A minibinder for a Salmonella fimbrial protein

The starting design is a 63-residue minibinder that lays its second strand along a fimbrial protein from Salmonella enterica, with a helix alongside.

Target: MANVTANTCAITGLDEVVQFPNFTRQQVKAAGHDDKIIGSGITHTFNVSGCPTTTTEMTMQLDYTQAAAPSNKPVPALTGAGKGVALWLYKTATGANYFMSGDKVTYTVTNGAASSLIRIDPYGWFPNGDSDIAAGSYSTTLNLTFDFT

Starting design: MIDVDIEKDKNGKVIRQRITASLLIFVVVADSDGEVSEDDEAELEAAKAEMARRRQVRVRRRR

Here is the predicted structure of the unmutated complex.
């Protein structure tokens, strides 16, 4: 390892595209409105290495524009032509513990290393029936802030 | 863009580091045959290119 600058943490997993396998309109309908599309979740991992020995803690804060509906759920607003799938964001790999916009999670840095994750579960979301299911693509951006102390 | 802010004490020792970055999530609802359209492929490629541009790292030291 060549360290030309100050001894600092390095992270992988930043500024990537998380792409789900394509959903068909039939899969979305079959899953049901306000129901998880079973087996489709993605856990995105960030891996930290090379931290100074004096660094003991990392926090990861997540910020995003929340969807207007459903309210009070960890669901980002999506941009684009597609409709019928909403994304729930979770703090655990098993799809639990809502990751609301503005939430922070704290991790211990051990021997210069840590890891964190965001779990993303697609749900069918078509509150007005079939008219809310449409072919096309859509996307959202999550903003991340990592603090190492 | 990945921004890295580094704070050092008077001896040059790093005491705090902040990294800000993004994650793009991309979803496709395909038509009944499950094929990805040319438009959807183009949009995905544009999203990947945008994320690649954002991967430039900018390091800031104590203000």
């Amino acid at each position: 390892m060549a360290n030309v600058t100050a001894n600092t943490c390095a992270i992988t997993g930043l500024d990537e595209v998380v792409q789900f396998p394509n959903f068909t309109r039939q899969q979305v309908k079959a899953a049901g409105h306000d129901d998880k599309i079973i087996g489709s979740g993605i856990t995105h991992t960030f891996n930290v290495s090379g931290c100074p020995t004096t660094t003991t803690e990392m926090t990861m804060q997540l910020d995003y524009t929340q969807a207007a509906a459903p309210s009070n759920k960890p669901v980002p607003a999506l941009t684009g032509a597609g409709k019928g799938v909403a994304l729930w964001l979770y703090k655990t790999a098993t799809g639990a513990n809502y990751f609301m916009s503005g939430d922070k999670v704290t991790y211990t840095v051990t021997n210069g290393a840590a890891s964190s994750l965001i779990r993303i579960d697609p749900y069918g979301w078509f509150p007005n029936g079939d008219s809310d299911i449409a072919a096309g693509s859509y996307s959202t951006t999550l903003n991340l802030t990592f603090d190492f102390t | 863009m990945i921004d890295v802010d580094i704070e050092k004490d008077k001896n040059g020792k790093v005491i705090r580091q902040r990294i800000t970055a993004s994650l793009l999530i991309f979803v496709v609802v395909a038509d009944s045959d499950g094929e990805v359209s040319e438009d959807d492929e183009a949009e995905l490629e544009a999203a990947k290119a945008e994320m690649a541009r954002r991967r430039q790292v900018r390091v800031r030291r104590r203000r």

That strand pairs its backbone with target segments around D15 to F23 and G136 to F148, while binder I19, L23, I25 and V27 reach into a largely hydrophobic groove. All structures and effects described here are computed, not measured by experiment. Each step alters the template, meaning the best design so far, and is compared with it.

Binder R16 rests against target T149, while binder E35 has no steady partner. Would ordering R16G/E35V give me a better binder?

Prediction: No, an equivalent one. G16 only grazes target F148, V35 makes no lasting contact, and binder K13 leaves target T54. The arginine's contact appears dispensable.

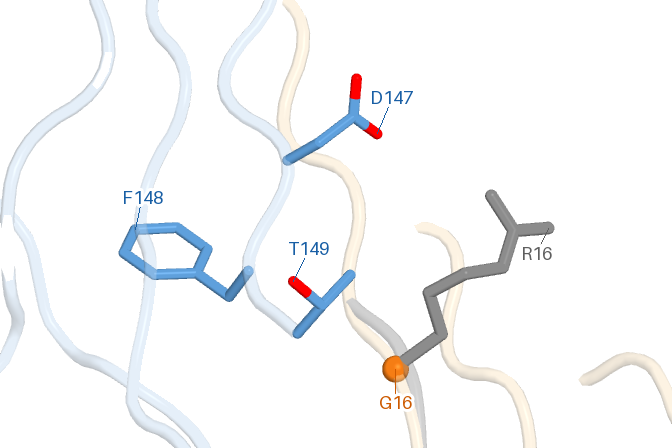
R16G near target D147, F148 and T149, with the old side chain gray, the new one orange and target residues blue. In every panel, a dashed line is a polar contact in that particular model; only those that persist from model to model count as bonds in the text.

Binder L24 touches target V17 and pairs with the backbone of E16 and V18; binder R54 brushes target D15. Does L24F/R54E strengthen or weaken binding?

Prediction: Neither. F24 keeps those contacts and adds target S139 and T141, while E54 loses touch. A ring fits here without evident benefit.

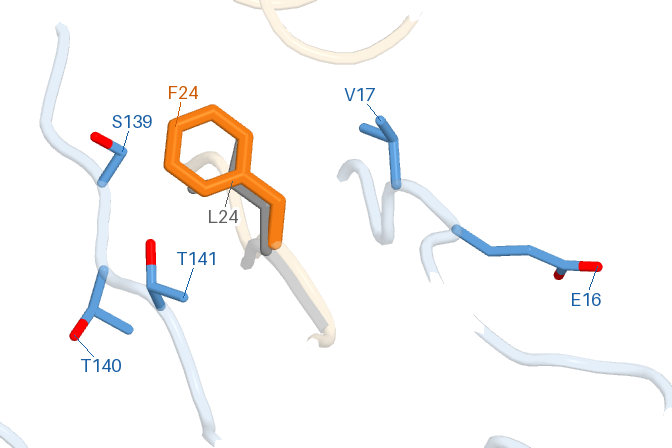
L24F with target V17, S139 and T141.

Binder K48 lies against target V17, and binder R61 has no stable contact. What is the effect of K48I/R61Y on binding?

Prediction: Neutral. I48 still meets target V17, suggesting that either side chain's hydrocarbon can serve. Y61 finds no partner.

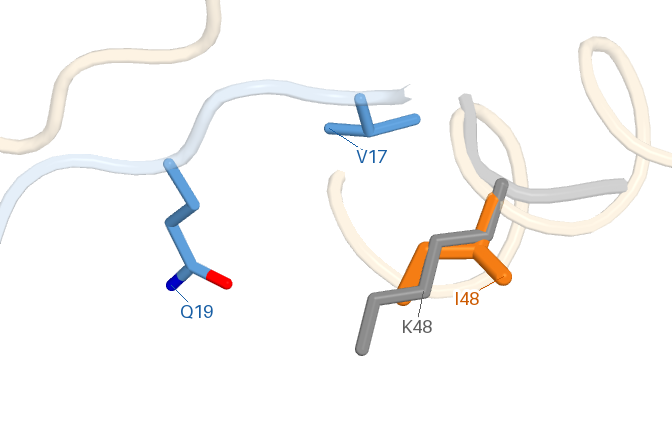
K48I with target V17 and Q19.

Binder Q17 touches target T8, C9 and F148 and hydrogen-bonds to the C9 backbone. Binder R55 lies against target D15 and bonds to its backbone. Is Q17K/R55N worth synthesizing for tighter binding?

Prediction: No, it probably binds worse. K17 bonds to target T8 but gives up C9 and its side-chain contact with F148. The shorter N55 keeps only the hydrogen bond, and binder I6 leaves target T8. Either substitution could be responsible.

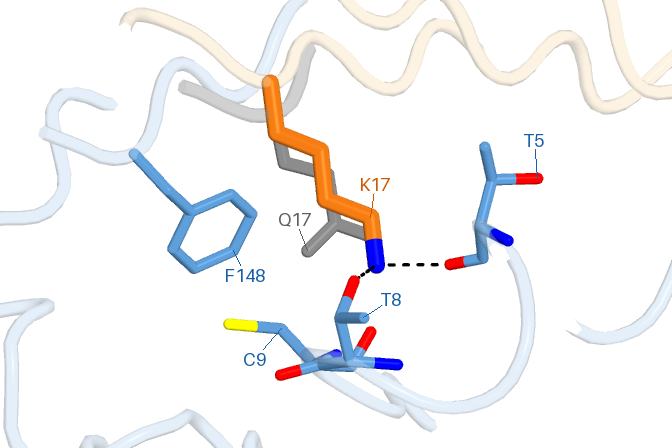
Q17K with target T8, C9 and F148.

Binder R16 touches target T149, and binder R54 skims target D15. Would R16V/R54H give me a better binder?

Prediction: No, a worse one. V16 hardly reaches target F148, and H54 settles against target D15. Both positions accepted other changes earlier, and the contacts do not explain this decline.

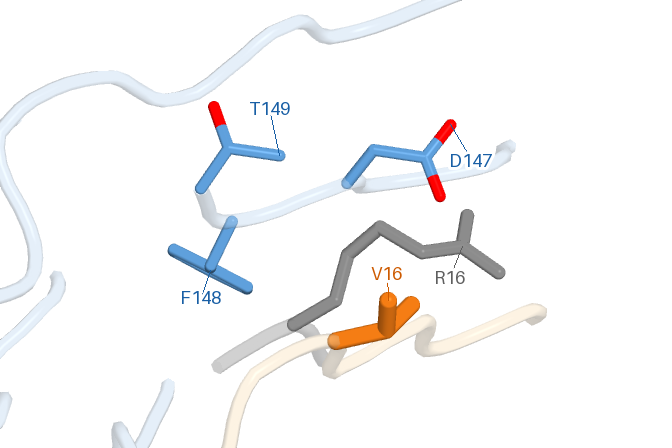
R16V with target D147, F148 and T149.

Binder A21 sits against target L14, and binder V29 against target R25, A134, A135 and Y138. Does A21T/V29Y strengthen or weaken binding?

Prediction: It weakens it. T21 adds side-chain contact with target L144 and a bond to the D15 backbone. Y29 spreads toward target F23, T24 and K83 but leaves Y138. Binder L23 and V27 lose some groove contacts, so the added bulk may unsettle the strand.

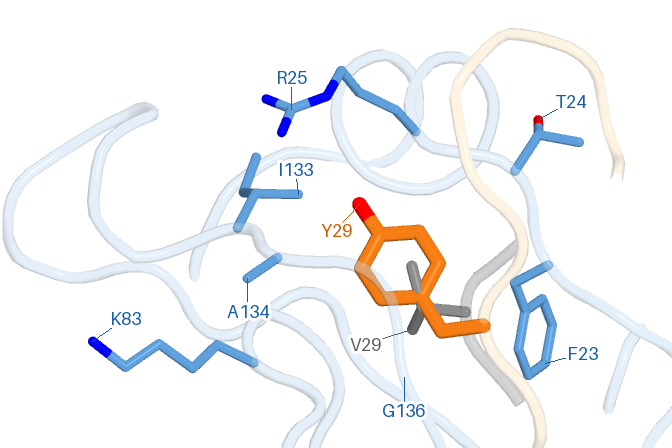
V29Y with target F23, T24, R25, K83 and A134.

Binder K8 has no steady partner, while binder I19 nestles against target I11 and F148. What does K8L/I19L do to binding?

Prediction: The effect is neutral. L8 stays clear of the target, and L19 trades target F148 for L14 and F146, apparently an adequate hydrophobic fit. Binder R18 loses its salt bridge to target D147 without evident cost.

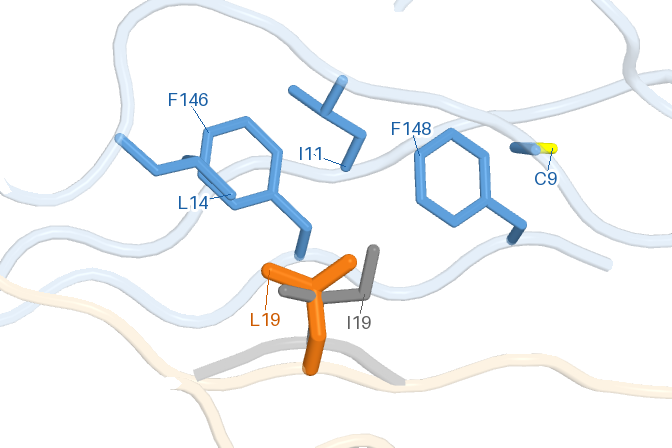
I19L with target I11, L14, F146 and F148.

Binder K13 touches target T54, and binder I25 sits among target F20, L87, I120, T140 and L142. Is K13Y/I25E worth making?

Prediction: Probably not; binding looks unchanged. Y13 loses contact, and E25 keeps these neighbors except F20. Burying a carboxylate among hydrophobic groups is usually costly, and the contacts leave this tolerance unexplained.

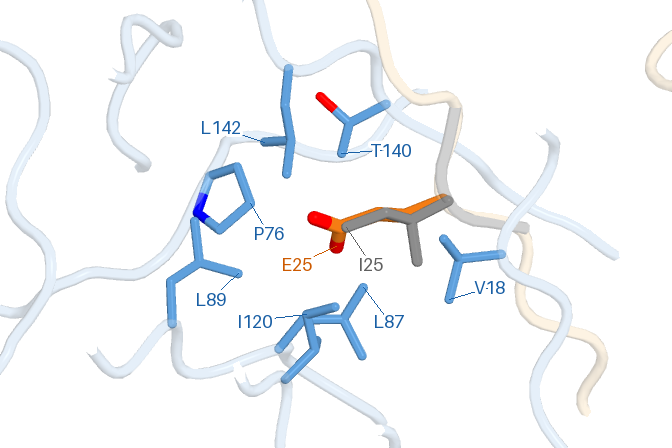
I25E with target L87, I120, T140 and L142.

Binder A21 meets target L14, and binder L24 meets target V17. Would ordering A21Q/L24V give me a better binder?

Prediction: No, a much worse one. Q21 extends to target D15, V24 loses its side-chain contact with target V17, and binder T20 leaves target T145. Both enlargements of A21 accompany a decline, hinting at limited room, though neither is tested alone.

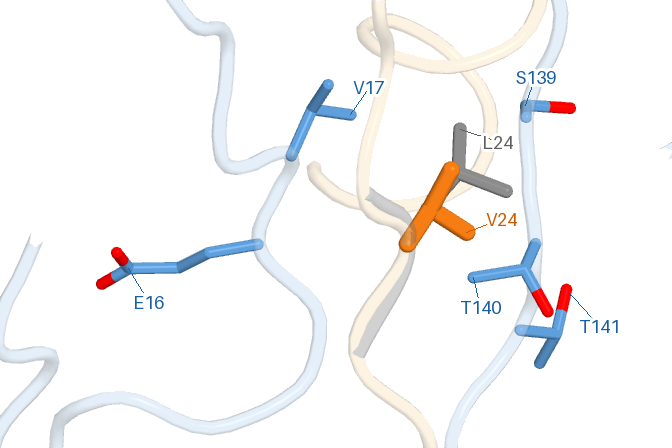
L24V with target E16, V17 and T141.

Binder K8 makes no lasting contact, and binder E43 hydrogen-bonds to target S137. Does K8L/E43K strengthen or weaken binding?

Prediction: It strengthens it, and this variant becomes the template. L8 remains away from the target, while K43 only brushes target S137. K8L brought no gain alongside I19L, which tentatively points to E43K, but no new contact accounts for the improvement.

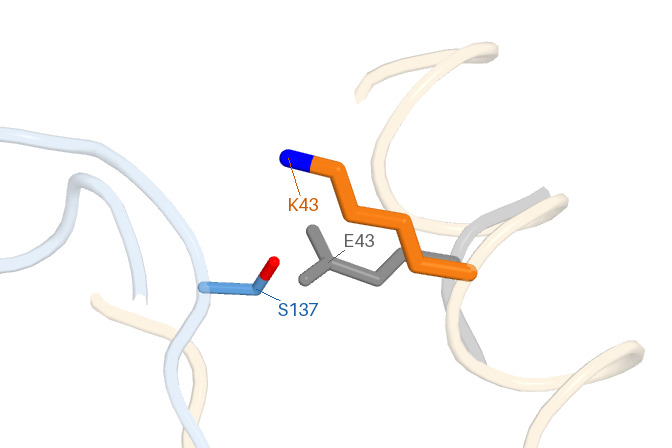
E43K with target S137.

In this template, binder V36 touches target N22 and binder R61 bonds to the backbone of target N3. What is the effect of V36M/R61Y?

Prediction: Positive, and both substitutions join the template. M36 lightly touches target Q19 and N22, and Y61 has no steady partner. Binder D40 gains a hydrogen bond to the backbone of target S137, so the benefit may come indirectly from a better-seated helix.

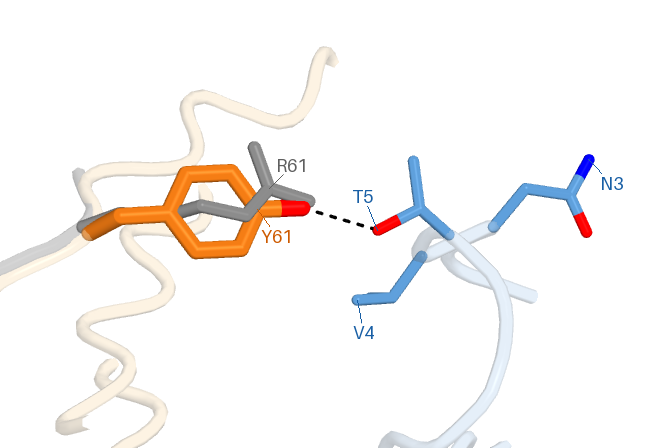
R61Y with target N3, V4 and T5.

Binder M36 skims target Q19 and N22, while binder R55 leans on target D15 and bonds to its backbone. Is M36L/R55D worth synthesizing?

Prediction: No, it probably binds far worse. L36 only grazes target N22, and binder D40 leaves target G136. D55 loses the hydrogen bond and puts a negative charge beside target D15, making repulsion a plausible contributor.

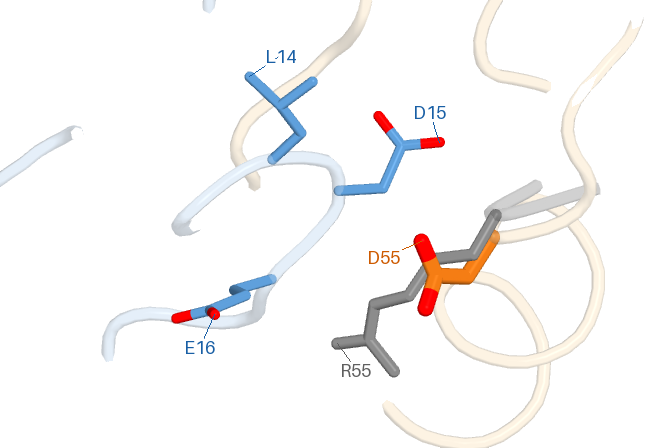
R55D with target L14, D15 and E16.

Binder I19 contacts target I11 and F148; binder L23 lies among target E16, V18, H44 and L142. Would I19L/L23R give me a better binder?

Prediction: No, a far worse one. L19 shifts as before. R23 bonds to target H44 and the backbones of G13 and E16, but binder S22 loses its bonds to target D15. Since I19L was tolerated earlier, the long, charged arginine likely disrupts the strand pairing.

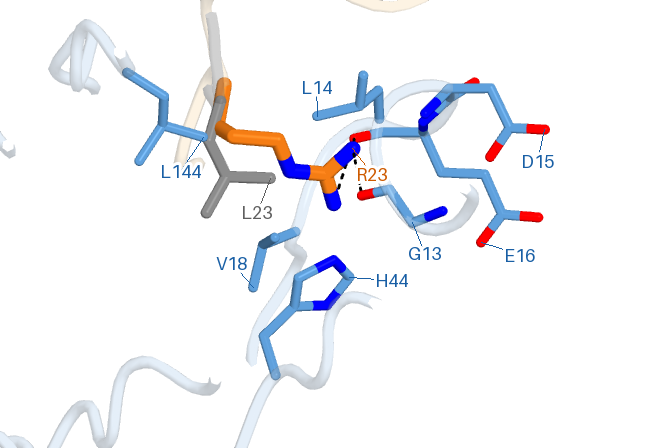
L23R with target G13, E16, V18, H44 and L144.

Binder S32 brushes target T24 and Q26. Binder D40 touches target G136 and bonds to both the side chain and backbone of S137. Does S32A/D40N strengthen or weaken binding?

Prediction: It weakens it greatly. A32 loses contact, N40 retains only the side-chain bond, and binder V29 leaves target R25. A carboxylate may accept these hydrogen bonds better than an amide, although S32A could contribute.

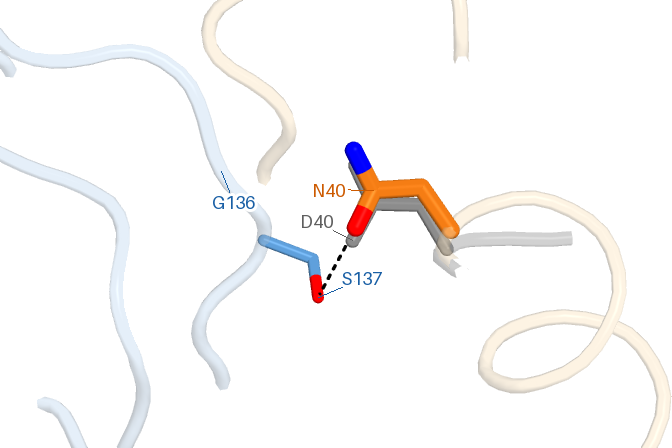
D40N with target G136 and S137.

Binder I25 fills the groove by target F20 and L87, and binder R55 holds target D15. What does I25L/R55E do to binding?

Prediction: The effect is negative. L25 exchanges target F20 for V18, while E55 loses the target altogether. Position 25 tolerated even glutamate, and every variant replacing R55 fares worse, so losing the arginine is the likelier cause.

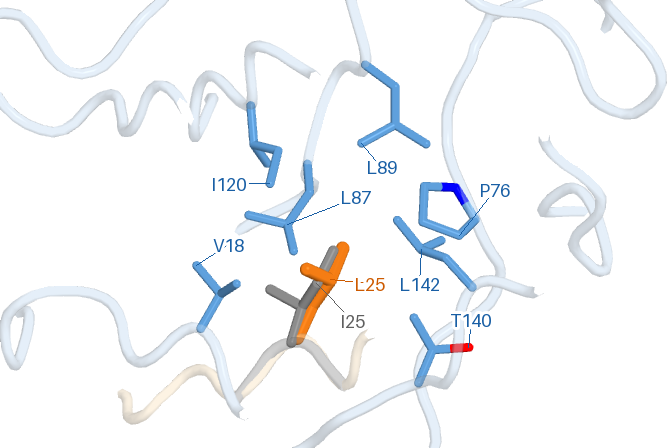
I25L with target V18, L87, I120 and L142.

Binder L24 rests on target V17, and binder E35 lightly touches target N22. Is L24K/E35D worth making?

Prediction: Probably not; binding looks unchanged. K24 preserves the backbone pairing and the V17 contact, presumably through its hydrocarbon stem, and D35 stays marginal. Binder R54 gains a salt bridge to target D15 with no net benefit.

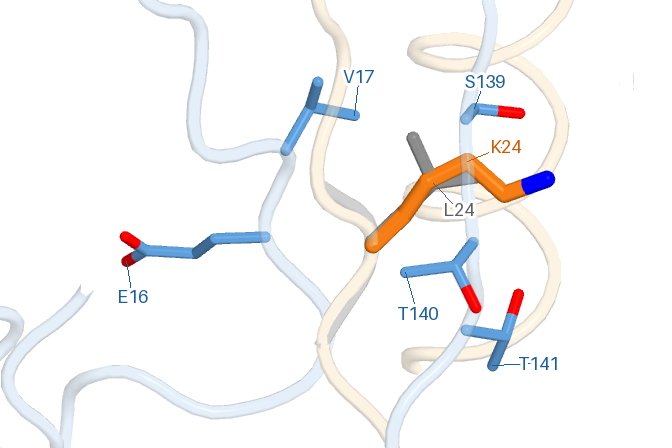
L24K with target E16, V17 and T141.

Binder A30 pairs with the backbone of target F23 and R25, and binder E35 skims target N22. Would ordering A30H/E35R give me a better binder?

Prediction: No, an equivalent one. H30 keeps the pairing and adds contact with target N22, which R35 only brushes. These loop side chains seem to matter little.

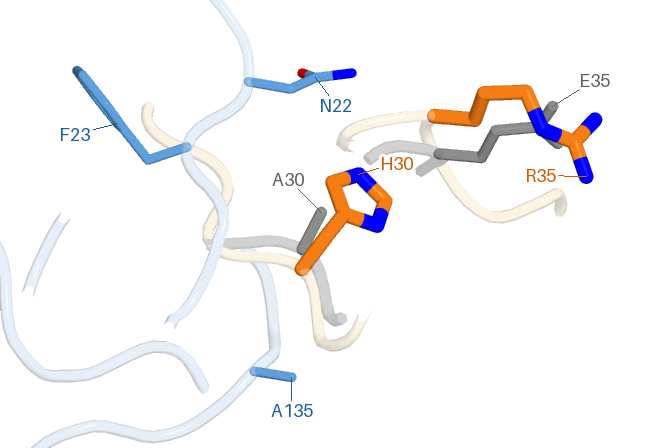
A30H/E35R with target N22, F23 and A135.

The best design overall carries K8L/V36M/E43K/R61Y. It is predicted to bind far better than the start, with a confidently modelled interface.

Final design: MIDVDIELDKNGKVIRQRITASLLIFVVVADSDGEMSEDDEAKLEAAKAEMARRRQVRVRYRR

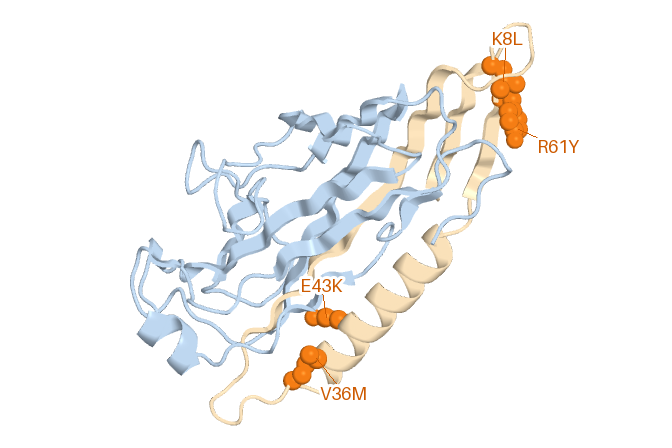
The final complex, with the target pale blue, the binder pale orange and side chains that differ from the start as orange spheres.

What does this target want from a binder? The predictions favor a strand paired with the target backbone from binder Q17 to A30, with hydrophobic side chains at 19, 23, 25 and 27 in the groove, although 25 tolerates glutamate and 27 is untested. They favor keeping glutamine at 17, alanine at 21 and valine at 29, while leucine, phenylalanine or lysine can all reach target V17 from 24. On the helix, they favor aspartate at 40 against target S137 and arginine at 55 against target D15, along with the final design's paired substitutions.

They argue against arginine at 23, an acid at 55, an amide at 40 and extra bulk at 21 or 29. Because substitutions come in pairs, these assignments remain inferences, and added contacts alone are a poor guide to predicted binding.